An arginine projecting from a surface loop is the most distinctive residue of this site on gacY, a Rho GTPase-activating protein from Dictyostelium discoideum. The site comprises that loop and the helices around it, and the binder is an antibody Fv. All structures described here are models of the target–binder complex, and every binding outcome is predicted from them rather than measured.

Target sequence, possibly a single domain of the protein: APLEDVINRPDNPGEIPVLFEKGIAYLSRRGLQVEGLFRLSGANSQIKSLRQGFDQGEDVDLEDVEDVHTVAGLLKLYLRELPSPLFPFDLYSSFIEISKGEQTKPQKVESLKLLLSLLPPANKALSKHLFKFLGKVIENSSVNKMNSVNLSIVFAPNLLKDKEGNVMDAVADAQFVNQVVQLILDNINILF

Starting Fv: VH: QVQLVQSGAEVKKPGSSVKVSCKASGGTFSDYAMNWVRQAPGQGLEWIGQIIPIFGTAYYNAKFQGRVTITVDKSTTTAYMELSSLRSEDTAVYFCARGPYYDFWSGYFDYWGQGTTVTVSS VL: DIQMTQSPSSLSASVGDRVTITCKASQDISSYVAWYQQKPGKAPKFLIYAASSLQSGVPDRFSGSGSGTDFTLTISSLQPEDFATYFCQQYDSYPYTFGQGTKLEIK

Here is the predicted structure of the unmutated complex.
Amino acid sequence: APLEDVINRPDNPGEIPVLFEKGIAYLSRRGLQVEGLFRLSGANSQIKSLRQGFDQGEDVDLEDVEDVHTVAGLLKLYLRELPSPLFPFDLYSSFIEISKGEQTKPQKVESLKLLLSLLPPANKALSKHLFKFLGKVIENSSVNKMNSVNLSIVFAPNLLKDKEGNVMDAVADAQFVNQVVQLILDNINILF
Amino acid sequence: QVQLVQSGAEVKKPGSSVKVSCKASGGTFSDYAMNWVRQAPGQGLEWIGQIIPIFGTAYYNAKFQGRVTITVDKSTTTAYMELSSLRSEDTAVYFCARGPYYDFWSGYFDYWGQGTTVTVSS
Amino acid sequence: DIQMTQSPSSLSASVGDRVTITCKASQDISSYVAWYQQKPGKAPKFLIYAASSLQSGVPDRFSGSGSGTDFTLTISSLQPEDFATYFCQQYDSYPYTFGQGTKLEIK
């Protein structure tokens, strides 16, 4: 379902999907010191089952989940399956041009600030919650081994993609997609 | 077309090490996980571990932790598996096998190398 | 670790026969099972993923079914090139594990 439809459901009281609210809470308590968070895989069957529970409006209790990687996988799966990516199709070219451009990093950060301000309200809210949490993951990278480079590789394909997606164009753009997400991850306090 | 070409057969003494290479061609090297699987004579298949080239770090079956090192050279699109402290029970054919690296619904091995026979004998 | 148990461990059949090989997981793994064919001296050949999805290029006489703990590979009409050893593999969670194999021999 589109992000705006999810946050307007009666069973979703907050400004972000309840799946994400519960997942961030779980991972804040149990995941920040776990090696390979977001990189390592959880159980595919459990991720699928949890996703279906949230999709059906069930009151899913993540506290019963013992494998931290399953909850991390659940969050990534949600982003991957959005009908329109968190960073919408209309802005894809704009994000890519920032990473391709020859501007200085401070100039690129200012461009990102403007670009992120163009996100729809639901996308902006989810982005803020997600990236503030990822900032905490980076703060613990000496233990969890997930720095901004690693997180950009994991999250970039889940956050933005070309609507006209040609395989050759996707390969050619992959480094720039990763780079722009890394730039956001390196500047969370300024951008959110 | 995807091809995985492995290094040639090895005969080793107990206590030594072996390093097997697997050169990938065709397809996008960084979009896949490279896995190592072995098969002792007349036996089934045993997963050793994997490396995802874009991260450059490996994940190992606990049975082999401490004796195995899996690495990748992205510039030559070649993966390596090194097994140390060899014993006679390490005699097997060692395969590299790739599988899609997406965060979800993956973990099967769609292309396999030809195998590398490692014989450990005194 | 998830144990995968295949049966039978071997069987003999004739060209044209229908053959069924089963694989049982030690816990619920939904549909995260793959099947492979291996001929002597060769690498395994990928046949099926997601319990029932045929890889491109695999003859449609091969089919897979099952969910949860019980999985089946069926060959509807054996051909001479189908005599091989067949392996199931779970990819629900690490470490990935294989069944012990089923050797299919010509009668």

Numbering runs sequentially along each chain and follows no antibody scheme. In the starting model, heavy-chain Thr57 in CDR-H2 hydrogen-bonds to the target's loop arginine, Arg39, while Phe55 lies against target Arg39, Asn150, Ile153 and Val154. Heavy-chain Phe104 and Trp105 in CDR-H3 cover a helical surface around target Leu77. Light-chain Tyr32, Tyr91 and Asp92 gather around target Asn44 and Ser45. Each step applies one or more replacements to the baseline, the best design so far, and is compared with it.

In step 1, heavy-chain Y59W sends computed binding sharply down. The original tyrosine in CDR-H2 rests against target Leu40, next to the arginine. With tryptophan, the complex cannot be modeled reliably, so there are no new contacts to compare. The larger indole may be hard to accommodate beside this loop. The starting design remains the baseline.

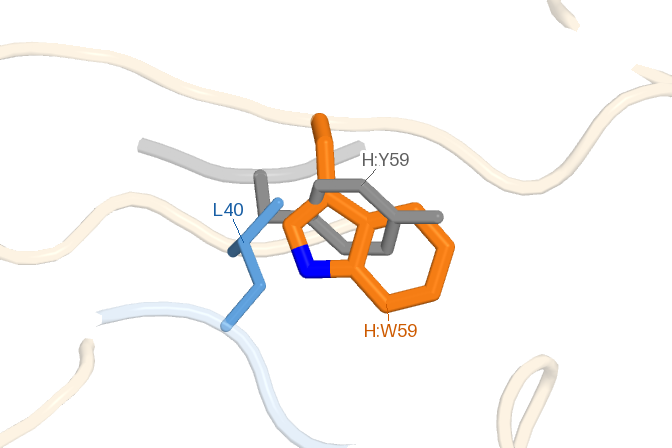
Heavy-chain Y59W beside target Leu40, with the old side chain in gray, the new one in orange and the target in blue. Only one of the repeated predictions is pictured each time, with dashes for its possible hydrogen bonds; the discussion ignores those that don't recur across predictions.

Step 2 combines heavy-chain Y59N + light-chain Y96W, and computed binding goes up. Asn59 gives up the tyrosine's contact with target Leu40, and neither residue at light-chain position 96, in CDR-L3, touches the target consistently. Elsewhere, light-chain Asp92 settles against target Ser45, and heavy-chain Phe104 leaves target Gly73. A smaller residue at position 59 may ease the fit, which would agree with step 1, but the two replacements cannot be credited separately. Both enter the baseline.

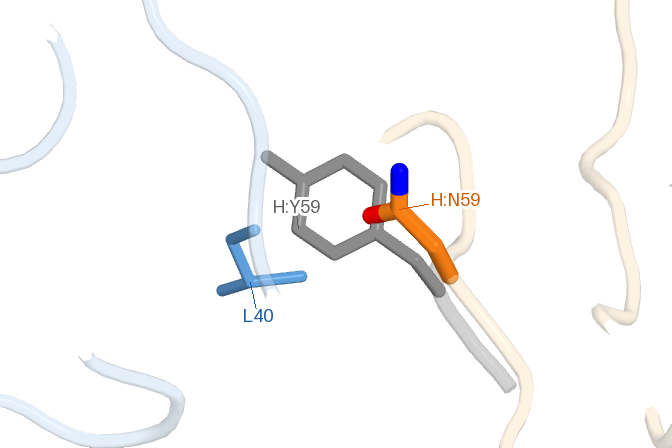
Heavy-chain Y59N beside target Leu40.

With heavy-chain Y108P + light-chain W96Y in step 3, computed binding stays about level. Neither position engages the target before or after. Within CDR-H3, heavy-chain Trp105 trades its contact with target Lys48 for one with Arg80, possibly an even exchange between two long, basic side chains. The baseline is kept.

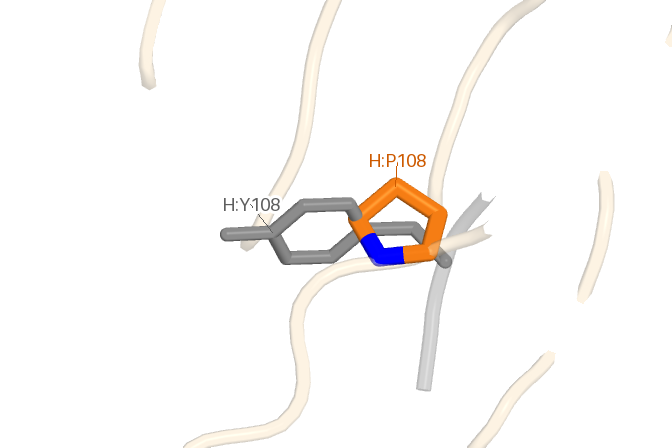
Heavy-chain Y108P, with no target residue near enough to be drawn.

Step 4, heavy-chain W105H + light-chain W96Y, leaves computed binding essentially unchanged. Trp105 lies against target Lys48 and Leu77, whereas the smaller histidine finds no lasting partner. Heavy-chain Phe104 meanwhile regains target Gly73. The indole's packing appears dispensable in this background, or else its loss is offset by the other changes. Neither replacement is adopted.

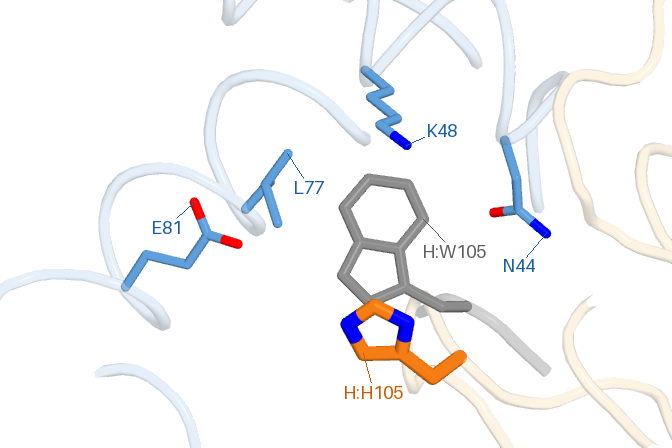
Heavy-chain W105H with target Asn44, Lys48, Leu77 and Glu81.

Step 5 introduces heavy-chain F104W + heavy-chain W105Q + light-chain W96Y, and computed binding again holds roughly steady. In the baseline, Phe104 contacts target Lys76, Leu77 and Arg80, and tryptophan keeps Leu77 and Arg80. Gln105, like histidine, makes no persistent contact. This patch seems to accept either aromatic ring at position 104, but the combination offers no advantage and the baseline stands.

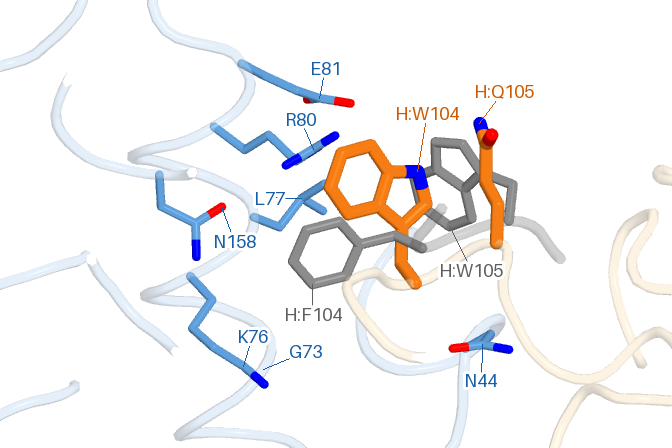
Heavy-chain F104W + W105Q among target residues including Asn44, Lys76, Leu77 and Arg80.

In step 6, heavy-chain Y108A + heavy-chain Y111I + light-chain W96Y brings computed binding down. None of the replaced residues has a stable target contact, yet the Fv shifts its pose. Heavy-chain Pro100 now meets target Met168, which Ala108 also grazes, while heavy-chain Trp105 loses target Lys48 and Leu77. One or both tyrosines may help support CDR-H3 from within the antibody. The variant is discarded.

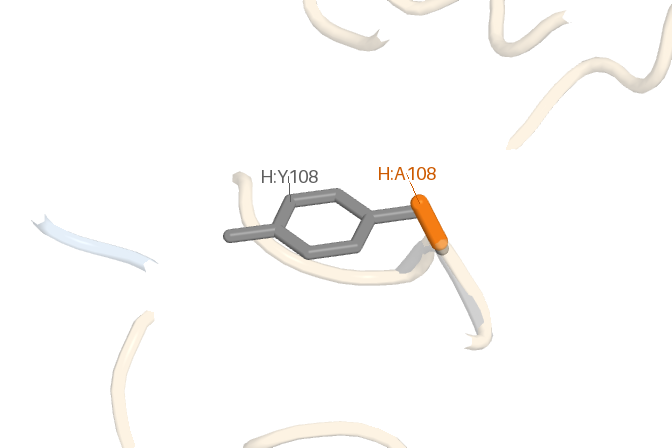
Heavy-chain Y108A, with the old binder superimposed on the new pose and no target residue close enough to show.

Step 7 pairs heavy-chain S106T + light-chain W96Y, and computed binding goes up. Ser106 in CDR-H3 only brushes target Asn44, whereas Thr106 hydrogen-bonds to it through its own backbone. Heavy-chain Asn59 also reaches target Leu40, and heavy-chain Tyr101 gains a hydrogen bond to the backbone of target Arg39. The β-branched threonine may steady a loop conformation that presents the main chain to Asn44, although it is not tested alone. Both replacements are carried forward, which returns the light chain to its starting sequence.

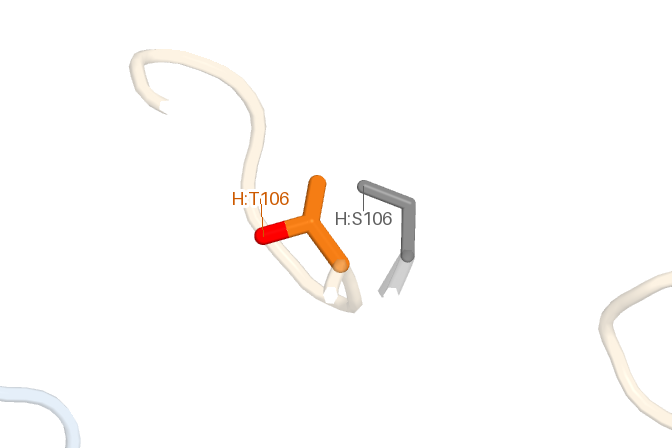
Heavy-chain S106T, with no target residue within drawing range.

For heavy-chain Q50E + T106S, in step 8, computed binding goes down. Serine forfeits the backbone hydrogen bond to target Asn44, while position 50 in CDR-H2 has no regular target partner as either glutamine or glutamate. Also lost are the bond from heavy-chain Tyr101 to target Arg39 and a salt bridge between heavy-chain Asp103 and target Arg80. This fits an organizing role for Thr106, though the new charge at position 50 could contribute. The baseline is retained.

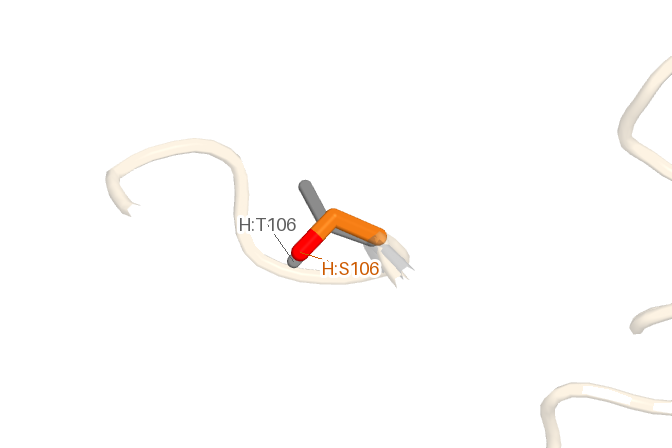
Heavy-chain T106S, with no target residue close enough to appear.

Step 9 makes the heavy-chain replacements T28I + D31Y, and computed binding goes up. Neither original CDR-H1 residue holds a contact with the target. Now Ile28 packs against target Val171, a natural pairing of aliphatic side chains, and the long Tyr31 side chain reaches target Asn178 with a hydrogen bond. The gain plausibly comes from extending the interface onto this helix without sacrificing existing contacts. Both replacements join the baseline.

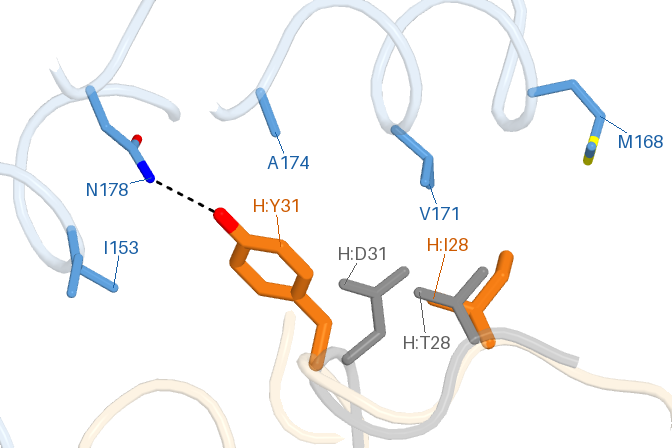
Heavy-chain T28I + D31Y with target Ile153, Met168, Val171, Ala174 and Asn178.

Heavy-chain Y31F, alone in step 10, takes computed binding down. Phenylalanine lies against target Val171 and Ala174 but cannot hydrogen-bond to Asn178. Heavy-chain Asn59 loses target Leu40, and added packing by heavy-chain Thr57 and Tyr102 does not compensate. Since only a hydroxyl is removed, the result suggests that the polar tip of Tyr31 supplies something the ring alone cannot. Tyrosine stays.

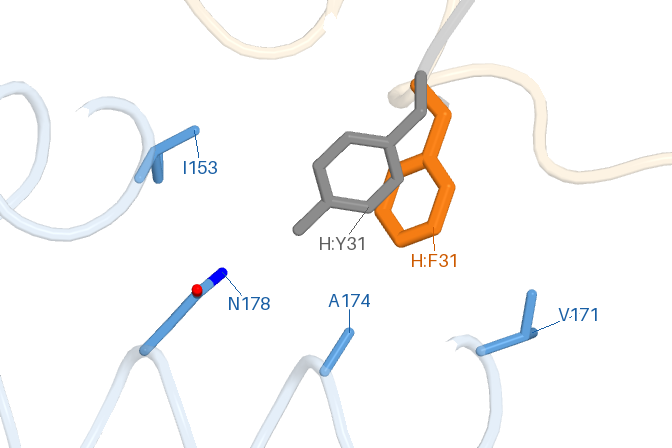
Heavy-chain Y31F with target Ile153, Val171, Ala174 and Asn178.

Step 11 applies heavy-chain I28T + Y31D + W105L, and computed binding goes down steeply. The CDR-H1 reversions remove the contacts with target Val171 and Asn178. Trp105, which in this baseline spans target Asn44, Ile47, Lys48 and Leu77, gives way to a leucine that reaches only Asn44. The salt bridge from heavy-chain Asp103 to target Arg80 also disappears. Given the tolerance at position 105 in steps 4 and 5, leucine cannot be assumed to drive the drop, which may reflect losses in both loops together. The baseline is unchanged.

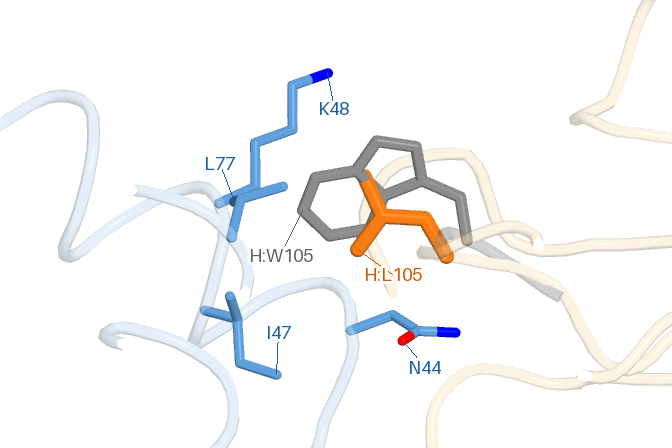
Heavy-chain W105L with target Asn44, Ile47, Lys48 and Leu77.

When step 12 tests heavy-chain Y108P by itself, computed binding goes down. Neither residue engages the target, so the effect is presumably indirect, perhaps through proline's constraint on the CDR-H3 backbone. Heavy-chain Asp103 switches its salt bridge from target Arg80 to Lys76, heavy-chain Tyr31 loses target Asn178, and heavy-chain Trp105 loses target Ile47, despite some new packing elsewhere. The same replacement is part of a neutral pair in step 3, so its cost may depend on the surrounding sequence. Tyr108 is kept.

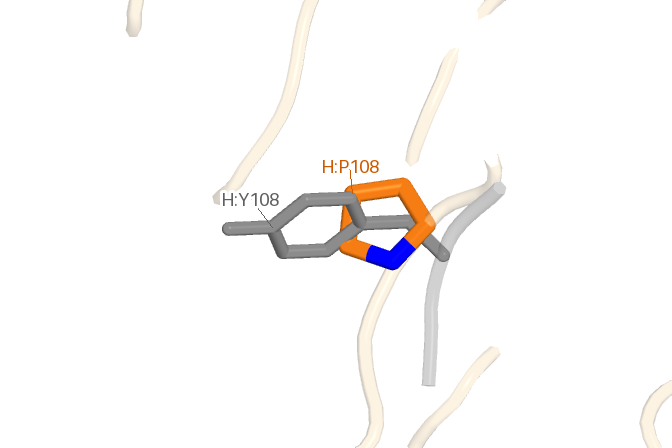
Heavy-chain Y108P, with no target residue lying near enough to show.

In step 13, with heavy-chain T106S + light-chain L54R, computed binding goes far down. As in step 8, serine loses the backbone bond to target Asn44, and heavy-chain Tyr101 releases target Arg39. Here heavy-chain Tyr31 and Asn59 also lose target Asn178 and Leu40, respectively, although some packing is gained. Light-chain position 54 in CDR-L2 has no sustained contact in either form, so its share of the loss is unclear. Neither replacement is kept.

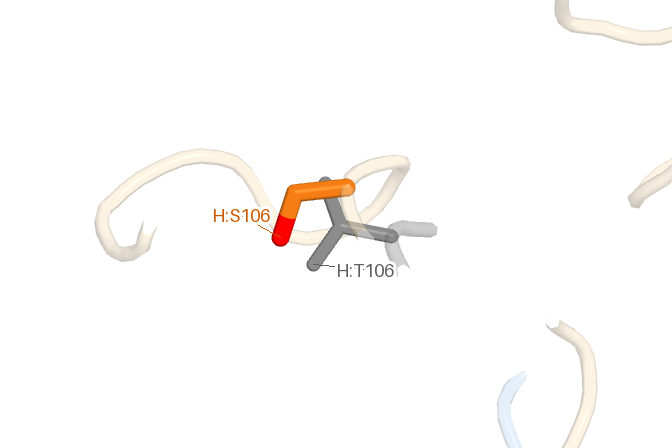
Heavy-chain T106S, without target residues because none is close enough.

Step 14 is light-chain S93R, and computed binding goes down. The arginine in CDR-L3 preserves serine's contact with target Ala43 and adds a hydrogen bond to target Ser45, so the local contacts do not explain the result. Across the interface, heavy-chain Asn59 leaves target Leu40, and heavy-chain Tyr101 and Tyr102 exchange their respective hydrogen bonds to target Arg39 and Arg80 for other contacts. The long side chain may unsettle how the heavy chain sits. Ser93 remains.

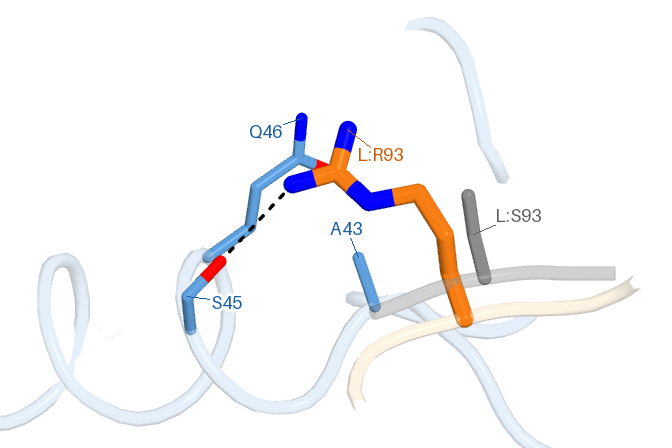
Light-chain S93R with target Ala43, Ser45 and Gln46.

The best design overall is the baseline from step 9, which carries heavy-chain T28I + D31Y + Y59N + S106T and the original light chain. Its computed binding is far above that of the starting Fv, and its interface is modeled with confidence.

Final Fv: VH: QVQLVQSGAEVKKPGSSVKVSCKASGGIFSYYAMNWVRQAPGQGLEWIGQIIPIFGTANYNAKFQGRVTITVDKSTTTAYMELSSLRSEDTAVYFCARGPYYDFWTGYFDYWGQGTTVTVSS VL: DIQMTQSPSSLSASVGDRVTITCKASQDISSYVAWYQQKPGKAPKFLIYAASSLQSGVPDRFSGSGSGTDFTLTISSLQPEDFATYFCQQYDSYPYTFGQGTKLEIK

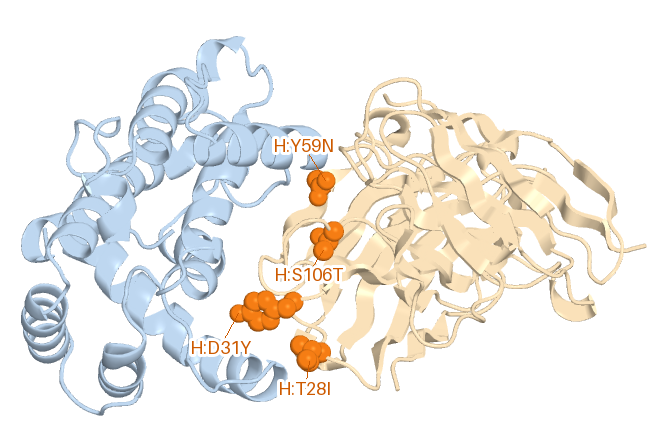
The whole final complex, with the target in pale blue, the binder in pale orange and side chains that differ from the start as orange spheres.

For this target, the predictions favor a binder that holds both the Arg39 loop and Asn44 while reaching the helix bearing Val171 and Asn178. That helix is best met by an aliphatic residue at heavy-chain position 28 and a tyrosine, with its hydroxyl, at position 31. Around target Arg39 and Leu40, the favored heavy-chain arrangement is aromatic Phe55, hydrogen-bonding Thr57 and Tyr101, and a compact Asn59. Target Asn44 takes backbone hydrogen bonds from heavy-chain Thr106 and light-chain Tyr91 and Asp92, with a small serine preferred to arginine at light-chain position 93. Near target Leu77 and Arg80, the best model places an aromatic ring at heavy-chain position 104 and an acid at 103, while position 105 appears more permissive, at least in the earlier background.

The predictions disfavor tryptophan at heavy-chain position 59, phenylalanine at 31, combinations that restore serine at 106, and proline at 108 in the final background. They also argue for caution with heavy-chain Tyr108 and Tyr111, which may support CDR-H3 without touching the target, and against accepting new contacts at the expense of the established hydrogen bonds.